Researcher: The target is coenzyme PQQ synthesis protein D from Actinomycetes: MKLRADDLTWREIDSELVVLDLRSSTYLTTNASATFLMKQLAVEKSAAELTDALMNQFAISQTDAERDVRAFVDDLDRRGLLVHS

The starting binder is a nanobody: QLQLVESGGGLVQPGGSLRLSCEASGFTFSINAMGWYRQAPGKQRELVAFITNRGYTVHADSVKGRFTISRDNAKNTVYLQMNSLRPEDTAIYYCATVIRKSPGSREGKLYWGKGTPVTVSS

Here is the predicted structure of the unmutated complex.
């Protein structure tokens, strides 16, 4: 999975990610963990790769990281922000 | 009645300059982020520059060093200074604002002006 390339702009401002989705005319800001995960998805990543990255960055358990990644991926999917291979 | 009124577009030669203005009304300008987008014929609308209510700016890589976004909260106006214009800058330029869904929300809706055309041609 990776972030959609078309009609999507994101930039880090003031330690948060600003996401502008032109298809839905939506603006989002993300917290620290979501910002980190969004930046990982600039290139193709698996859920396992995202989980490992989150564990290493935030020193959390695998169970907590898996839950957080699942919630994150589900939210981005509902918003149409992901492309799956 | 949210309104965004762009002005300052026109025909200019390559290497020339234009200053776009966007006058805003119907919302509290000083607490909202503002931006400039552009759309060339047959292309997707793209971010040109964005400015937060705190004054932090982001510019698209294609315009860095040539375009500068600024705002004047006393005049409810956002500007785009465009220097060293190139034919590939030809587009309709749209002013935009972000209105949050609720106070403190991380989510908002983009609202657009009607656009002002810019043509860079000899």
């Amino acid at each position: 999975m990776k972030l959609r390339a078309d009609d999507l702009t994101w930039r880090e401002i003031d330690s948060e990610l600003v996401v502008l989705d032109l298809r839905s005319s939506t603006y989002l800001t993300t917290n620290a963990s979501a910002t980190f995960l969004m930046k990982q998805l600039a290139v193709e990543k698996s859920a396992a790769e995202l989980t490992d990255a989150l564990m290493n960055q935030f020193a959390i358990s695998q169970t907590d990281a898996e839950r957080d990644v699942r919630a994150f991926v589900d939210d981005l999917d509902r918003r149409g922000l992901l492309v799956h291979s | 009645q949210l309104q965004l009124v762009e002005s300052g577009g026109g025909l200019v030669q390559p290497g020339g300059s234009l200053r776009l203005s966007c006058e805003a009304s119907g919302f509290t300008f000083s607490i909202n982020a503002m931006g400039w987008y552009r759309q060339a014929p047959g292309k997707q609308r793209e971010l040109v520059a964005f400015i937060t209510n705190r004054g932090y700016t982001v510019h698209a890589d294609s315009v860095k060093g040539r375009f500068t976004i600024s705002r004047d909260n006393a005049k409810n106006t956002v500007y785009l200074q465009m220097n060293s214009l190139r034919p590939e800058d030809t587009a309709i330029y749209y002013c935009a604002t972000v209105i949050r869904k609720s106070p403190g929300s991380r989510e908002g809706k983009l609202y657009w002006g009607k656009g002002t055309p810019v043509t860079v041609s000899s």

Where do they meet?

Modeller: Mostly along the target's strands. The binder's CDR3 loop makes backbone hydrogen bonds with target S25, Y27 and T29, and salt bridges with target E16 and the helix residue R79. CDR2 covers the area around target I13 and D14, while framework residues lie against target L22. Numbering is sequential along each chain and follows no antibody scheme. All structures and binding effects here are inferred by computation, not measured.

Researcher: With that design as the parent, what does Y56→S/R100→K/L110→I do?

Modeller: It is predicted to bind more tightly and becomes the parent. In CDR2, Y56 only grazes the target, whereas the small serine fits against target I13 and hydrogen-bonds to D14, although binder R54 loses its salt bridge there. In CDR3, position 100 stays peripheral, and I110 keeps leucine's contacts while adding target T26. No single mutation can take the credit.

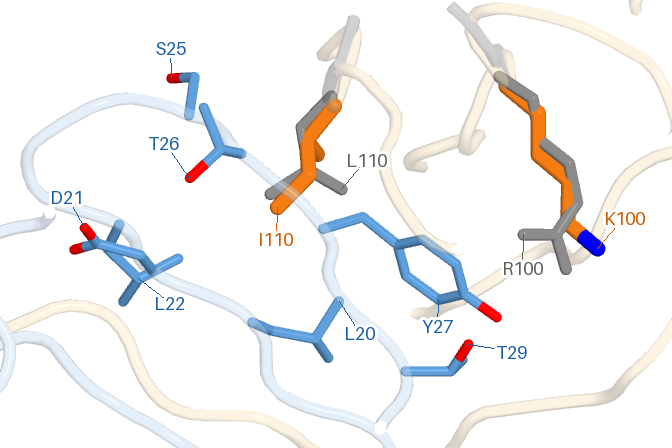
L110→I and R100→K near target L20, S25, T26 and Y27, with old side chains gray, new ones orange and target residues blue. Throughout, dashed lines are the polar contacts of just the one model drawn; the text counts only contacts that most of the models share.

Researcher: What about T52→K/I110→Q?

Modeller: The modelled interaction gets stronger, and both mutations carry forward. T52 in CDR2 hardly reaches target I13, but lysine rests on it and pairs with the acidic D14 and E16. Q110 holds on to target S25 while losing L20 and T26, and binder S56 slips off target I13. The new charge pairing plausibly outweighs those losses, though this variant doesn't isolate it.

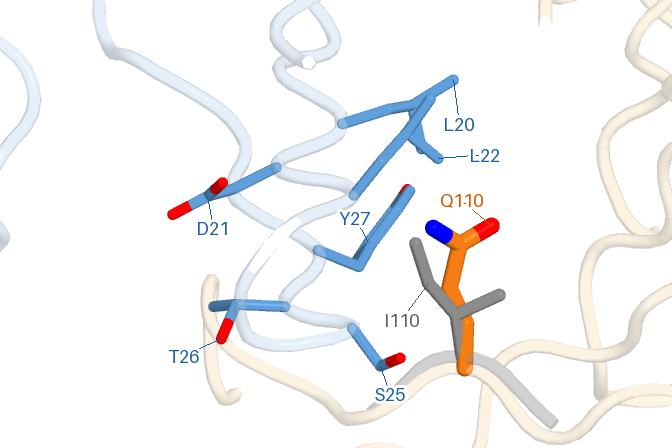
I110→Q beside target L20, S25 and T26.

Researcher: And R106→M/E107→F, in CDR3?

Modeller: Predicted binding is far weaker, so the parent stays. Binder R106 and E107 form salt bridges with target E16 and R79 respectively, which hydrophobic replacements cannot do. That is a likely cost, but the variant has no reliable placement from which to read new contacts.

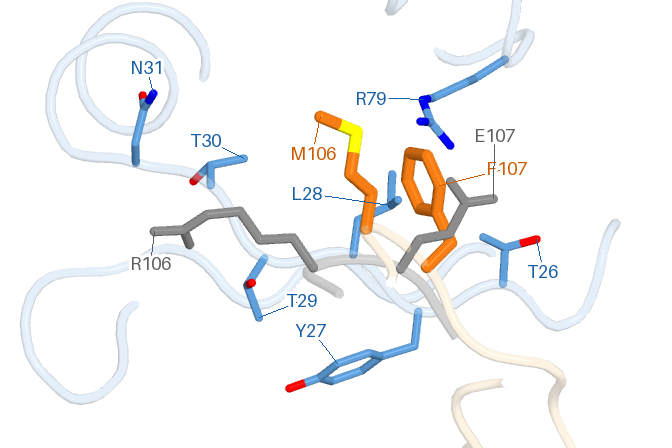
R106→M/E107→F laid onto the parent's pose, near target L28, T29, N31 and R79.

Researcher: How does K109→Q fare?

Modeller: Predicted binding is about the same, and K109 is kept. This CDR3 lysine only brushes target S24 and S25, while glutamine hydrogen-bonds to their backbone and leans on S25. The added contacts bring no evident benefit, perhaps because they replace bonds to water.

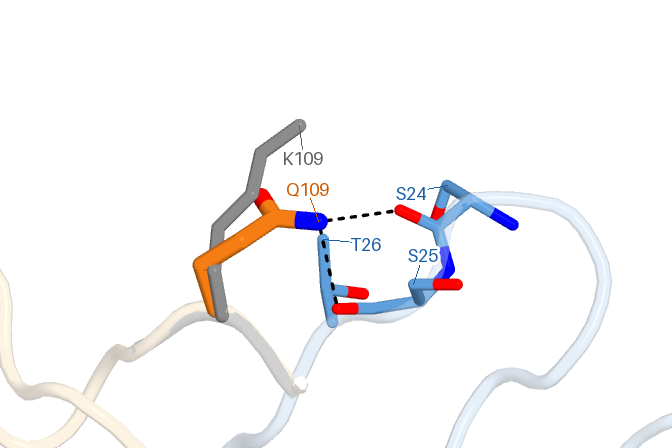
K109→Q next to target S24, S25 and T26.

Researcher: What happens with R106→Y?

Modeller: It is predicted to bind much more weakly and is dropped. Tyrosine preserves the backbone hydrogen bond and packing with target T29, but loses arginine's other hydrogen bond to T29, its contact with N31 and its salt bridge with E16. Backbone pairing alone seems insufficient here.

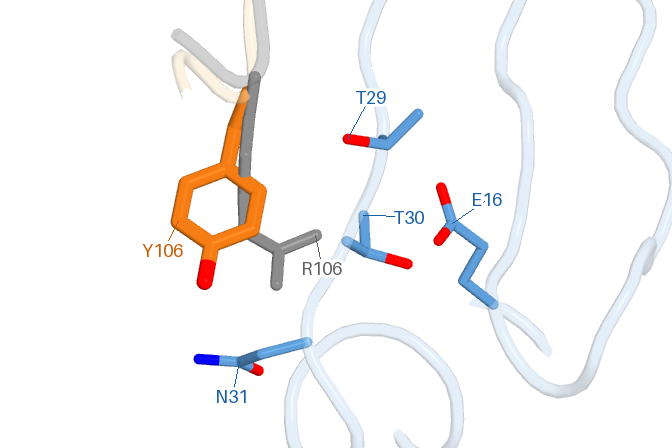
R106→Y with target E16, T29, T30 and N31.

Researcher: And the combination V58→L/R106→Y?

Modeller: That is also a far poorer predicted binder than the parent. In CDR2, leucine touches target R11 and I13 just as valine does. Tyrosine gives up the same contacts as before, and binder K52 loses its bridge to target D14. A new contact between binder E107 and target T26 apparently cannot compensate.

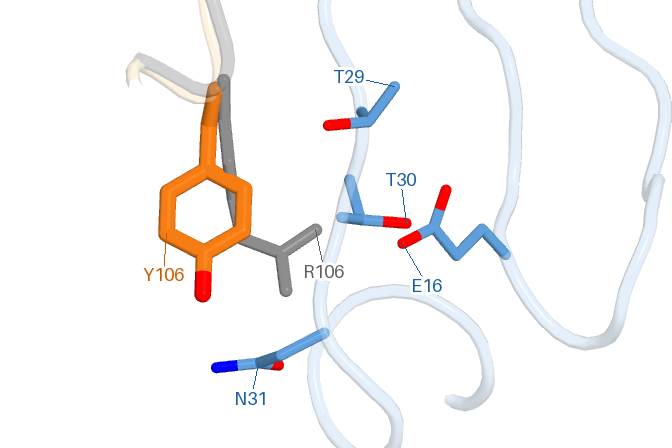
The R106→Y mutation of this pair, near target E16, T29 and N31.

Researcher: What does R106→F give?

Modeller: The modelled interaction gets much weaker. Phenylalanine has neither arginine's charge for target E16 nor a side-chain hydrogen-bond donor for T29. That explanation rests on chemistry, since how this variant would sit is uncertain.

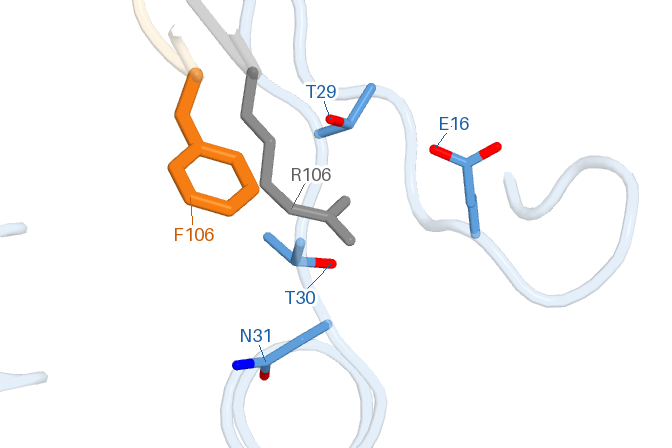
R106→F near target E16, T29 and N31.

Researcher: How about V98→E/R106→H?

Modeller: The pair is predicted to diminish binding sharply and is set aside. The binder shifts, leaving H106 against target A71, F72 and D75, away from arginine's partners. In CDR3, E98 retains valine's contact with target Y27 and adds hydrogen bonds to Y27 and T29, while framework contacts rearrange. Losing arginine may be explanation enough, so the glutamate's own effect is unclear.

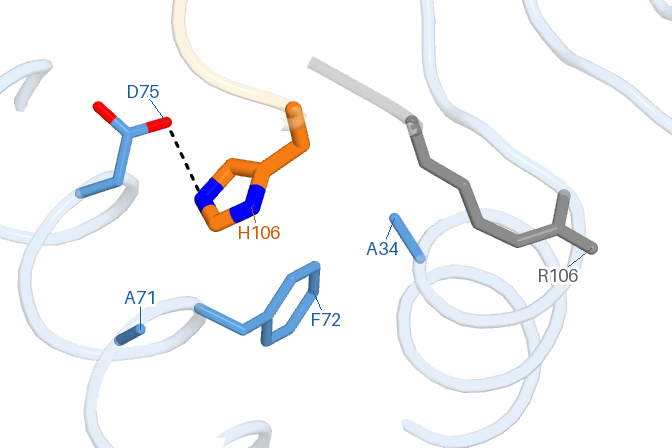
R106→H with the parent laid onto the new pose, near target A71, F72 and D75.

Researcher: What does E107→T do?

Modeller: Predicted binding is weaker, so glutamate stays. E107 lies against target L28 and pairs with R79, whereas threonine only skims them. It is probably too short to fill that space, and it offers no negative charge to the target's arginine.

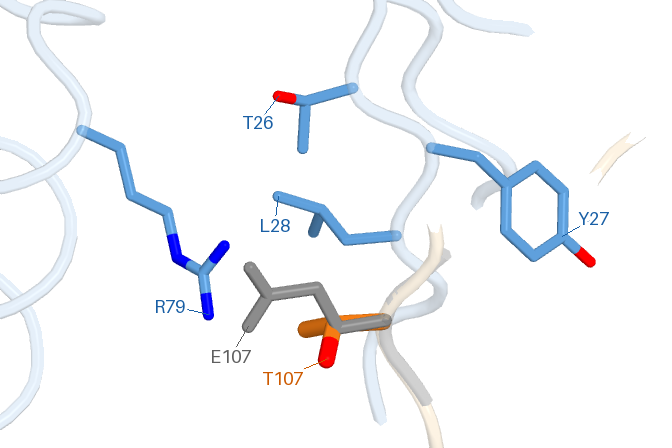
E107→T beside target Y27, L28 and R79.

Researcher: And Q110→L?

Modeller: The modelled interaction is essentially unchanged, and the parent keeps Q110. Both residues contact target S25 and pair with its backbone. Leucine also reaches target L20, but that extra hydrophobic contact appears to count for little.

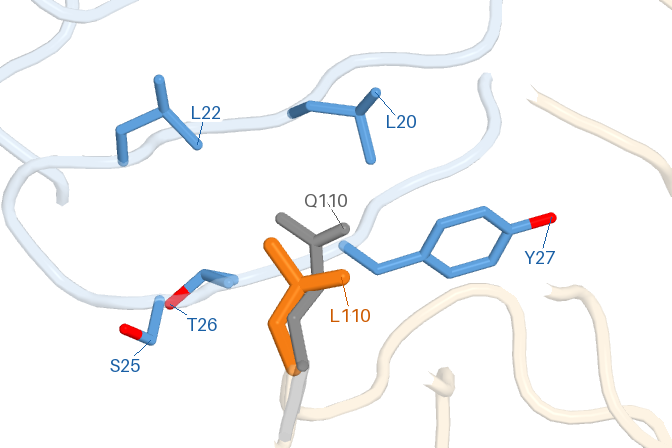
Q110→L near target L20, S25 and Y27.

Researcher: What comes of F50→W/R106→K/K109→P?

Modeller: It is a much poorer predicted binder, with no dependable pose. In the parent, F50 of CDR2 sits on target V18, L20 and Y27, where tryptophan might crowd. Lysine keeps the charge of R106 but lacks its forked hydrogen-bonding group, and proline could distort the CDR3 backbone near target S25. Any of these could be responsible.

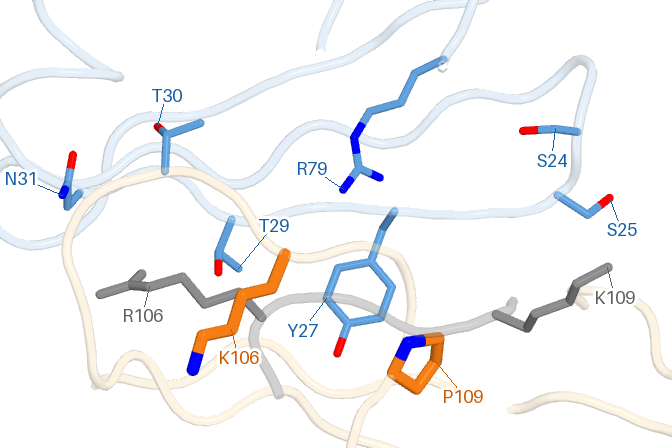
R106→K and K109→P with target S24, S25, T29 and N31.

Researcher: What about V98→H?

Modeller: It is predicted to boost binding and gives the new parent. Histidine lies against target Y27, as valine does. Elsewhere, binder Q110 gains contact with target T26 and binder F50 loses contact with target Y27. A flat ring may suit the tyrosine better, but the contacts don't clearly explain the gain.

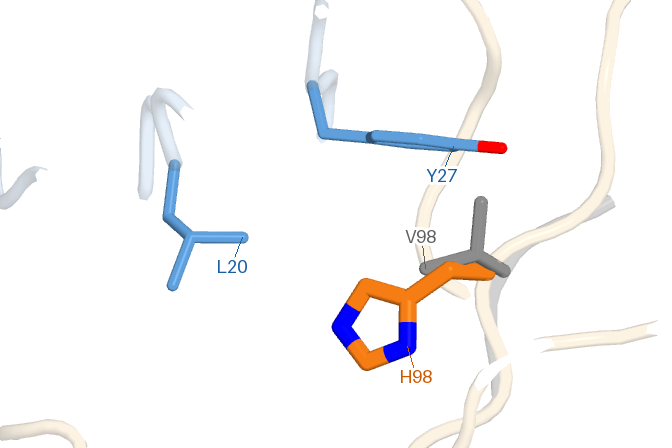
V98→H beside target L20 and Y27.

Researcher: How does S56→D compare with that parent?

Modeller: Predicted binding is far weaker, and serine stays. In this parent, S56 touches target I13 and hydrogen-bonds to D14. Aspartate would put a negative charge beside that acidic residue, so repulsion is a reasonable inference, although the variant cannot be placed with confidence.

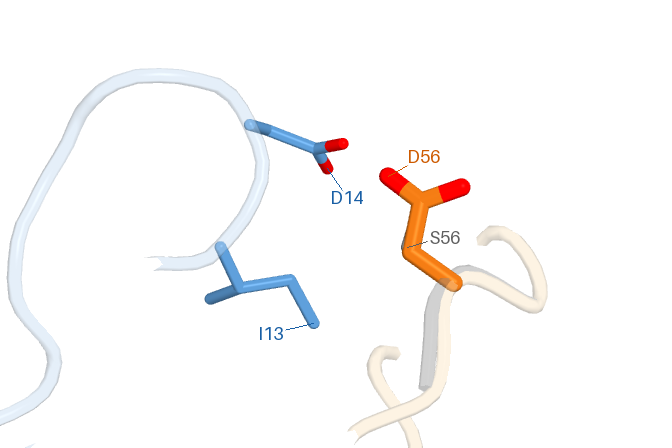
S56→D laid onto the parent's pose, next to target I13 and D14.

Researcher: And R106→Y, now with H98 present?

Modeller: It is predicted to bind more weakly, though the penalty is smaller than before. Tyrosine keeps only the backbone hydrogen bond to target T29, losing arginine's other contacts with E16, T29, T30 and N31. The parent retains R106.

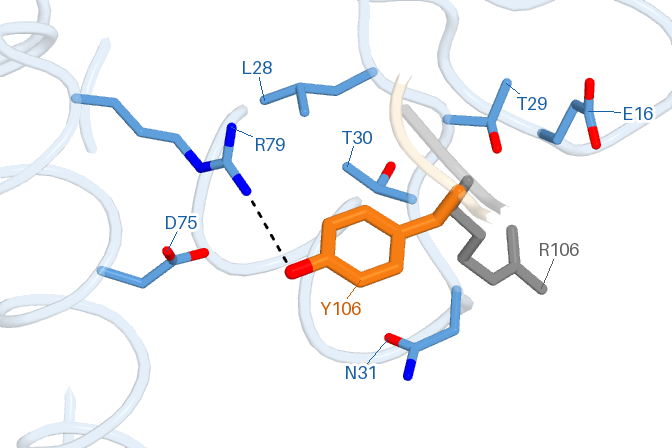
R106→Y in the H98 background, near target E16, T29, T30 and N31.

Researcher: What does Q110→I do?

Modeller: The modelled interaction gets stronger, and I110 joins the parent. Isoleucine maintains the backbone bond to target S25 and the packing on S25 and T26, and also reaches Y27. Glutamine's hydrogen bond to target T26 goes, as does the bridge from binder K52 to target E16. Since leucine makes no difference in an earlier parent, isoleucine's branching near the backbone may matter more than hydrophobicity alone.

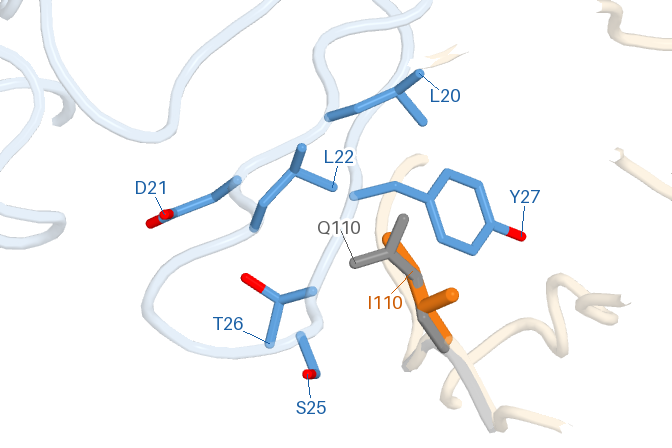
Q110→I with target S25, T26 and Y27.

Researcher: How about H98→I/I99→W/G108→E?

Modeller: These CDR3 mutations are predicted to diminish binding greatly, and none is kept. All three positions adjoin target Y27: H98 rests on it, I99 grazes it and G108 pairs with its backbone. A side chain in place of glycine might disrupt that close approach, but without a trustworthy pose or separate variants, the cause stays open.

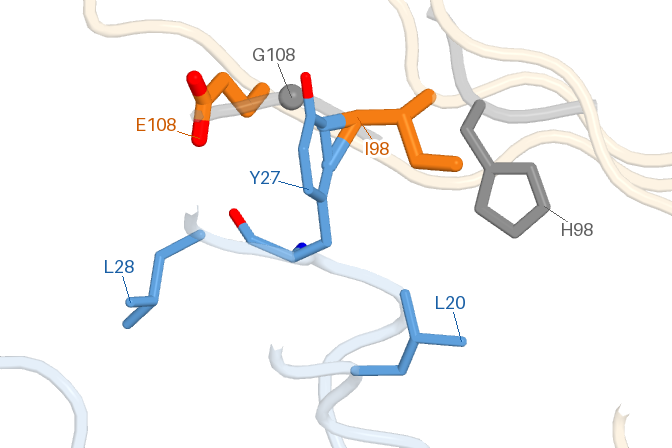
G108→E and H98→I near target L20, Y27 and L28.

Researcher: And K100→R?

Modeller: It is predicted to bind about as tightly, so K100 remains. Either residue hydrogen-bonds to target Y27 through its own backbone, which may explain the tolerance. Binder K52 regains its bridge to target E16, while binder Q44, R106 and E107 give up some contact.

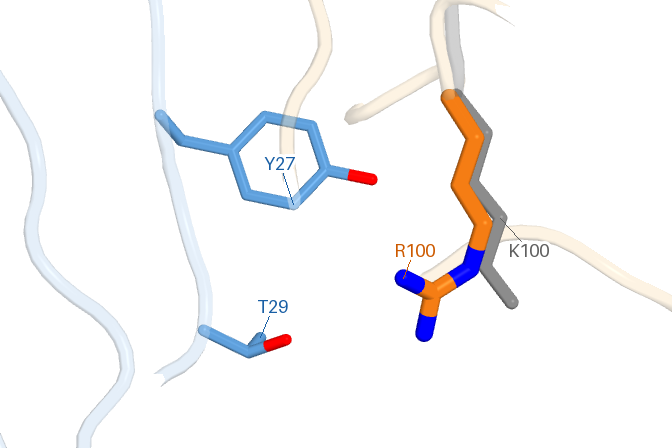
K100→R beside target Y27 and T29.

Researcher: Which design is best overall?

Modeller: The one carrying T52→K/Y56→S/V98→H/R100→K/L110→I. It is predicted to bind far more tightly than the start, with a confidently modelled interface: QLQLVESGGGLVQPGGSLRLSCEASGFTFSINAMGWYRQAPGKQRELVAFIKNRGSTVHADSVKGRFTISRDNAKNTVYLQMNSLRPEDTAIYYCATHIKKSPGSREGKIYWGKGTPVTVSS

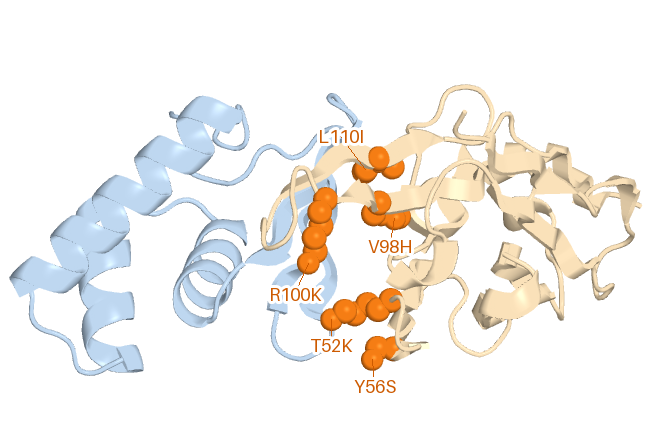
The whole final complex, with the target pale blue, the binder pale orange and side chains that differ from the start as orange spheres.

Researcher: So what does this target want from a binder?

Modeller: The predictions favor a CDR3 that pairs with the target's strand, with binder positions 106, 108 and 110 bonding to the backbone of target T29, Y27 and S25. Along it, they favor arginine at 106 for target E16 and T29, glutamate at 107 for target R79, and histidine at 98 and isoleucine at 110 against target Y27. Keeping glycine at 108 looks prudent, though its role is never isolated.

In CDR2, they favor side chains suited to target I13 and the acidic D14: lysine at 52 and a small hydrogen-bonding serine at 56, although each arrives alongside other mutations. Binder Y37, L47, F50 and W112 cover the hydrophobic patch of target V18, L20 and L22. Binder positions 100 and 109 tolerate the polar substitutions examined.

The predictions argue against a negative charge at 56, a short neutral residue at 107 and, most consistently, replacing R106, since every variant without it is a poorer predicted binder.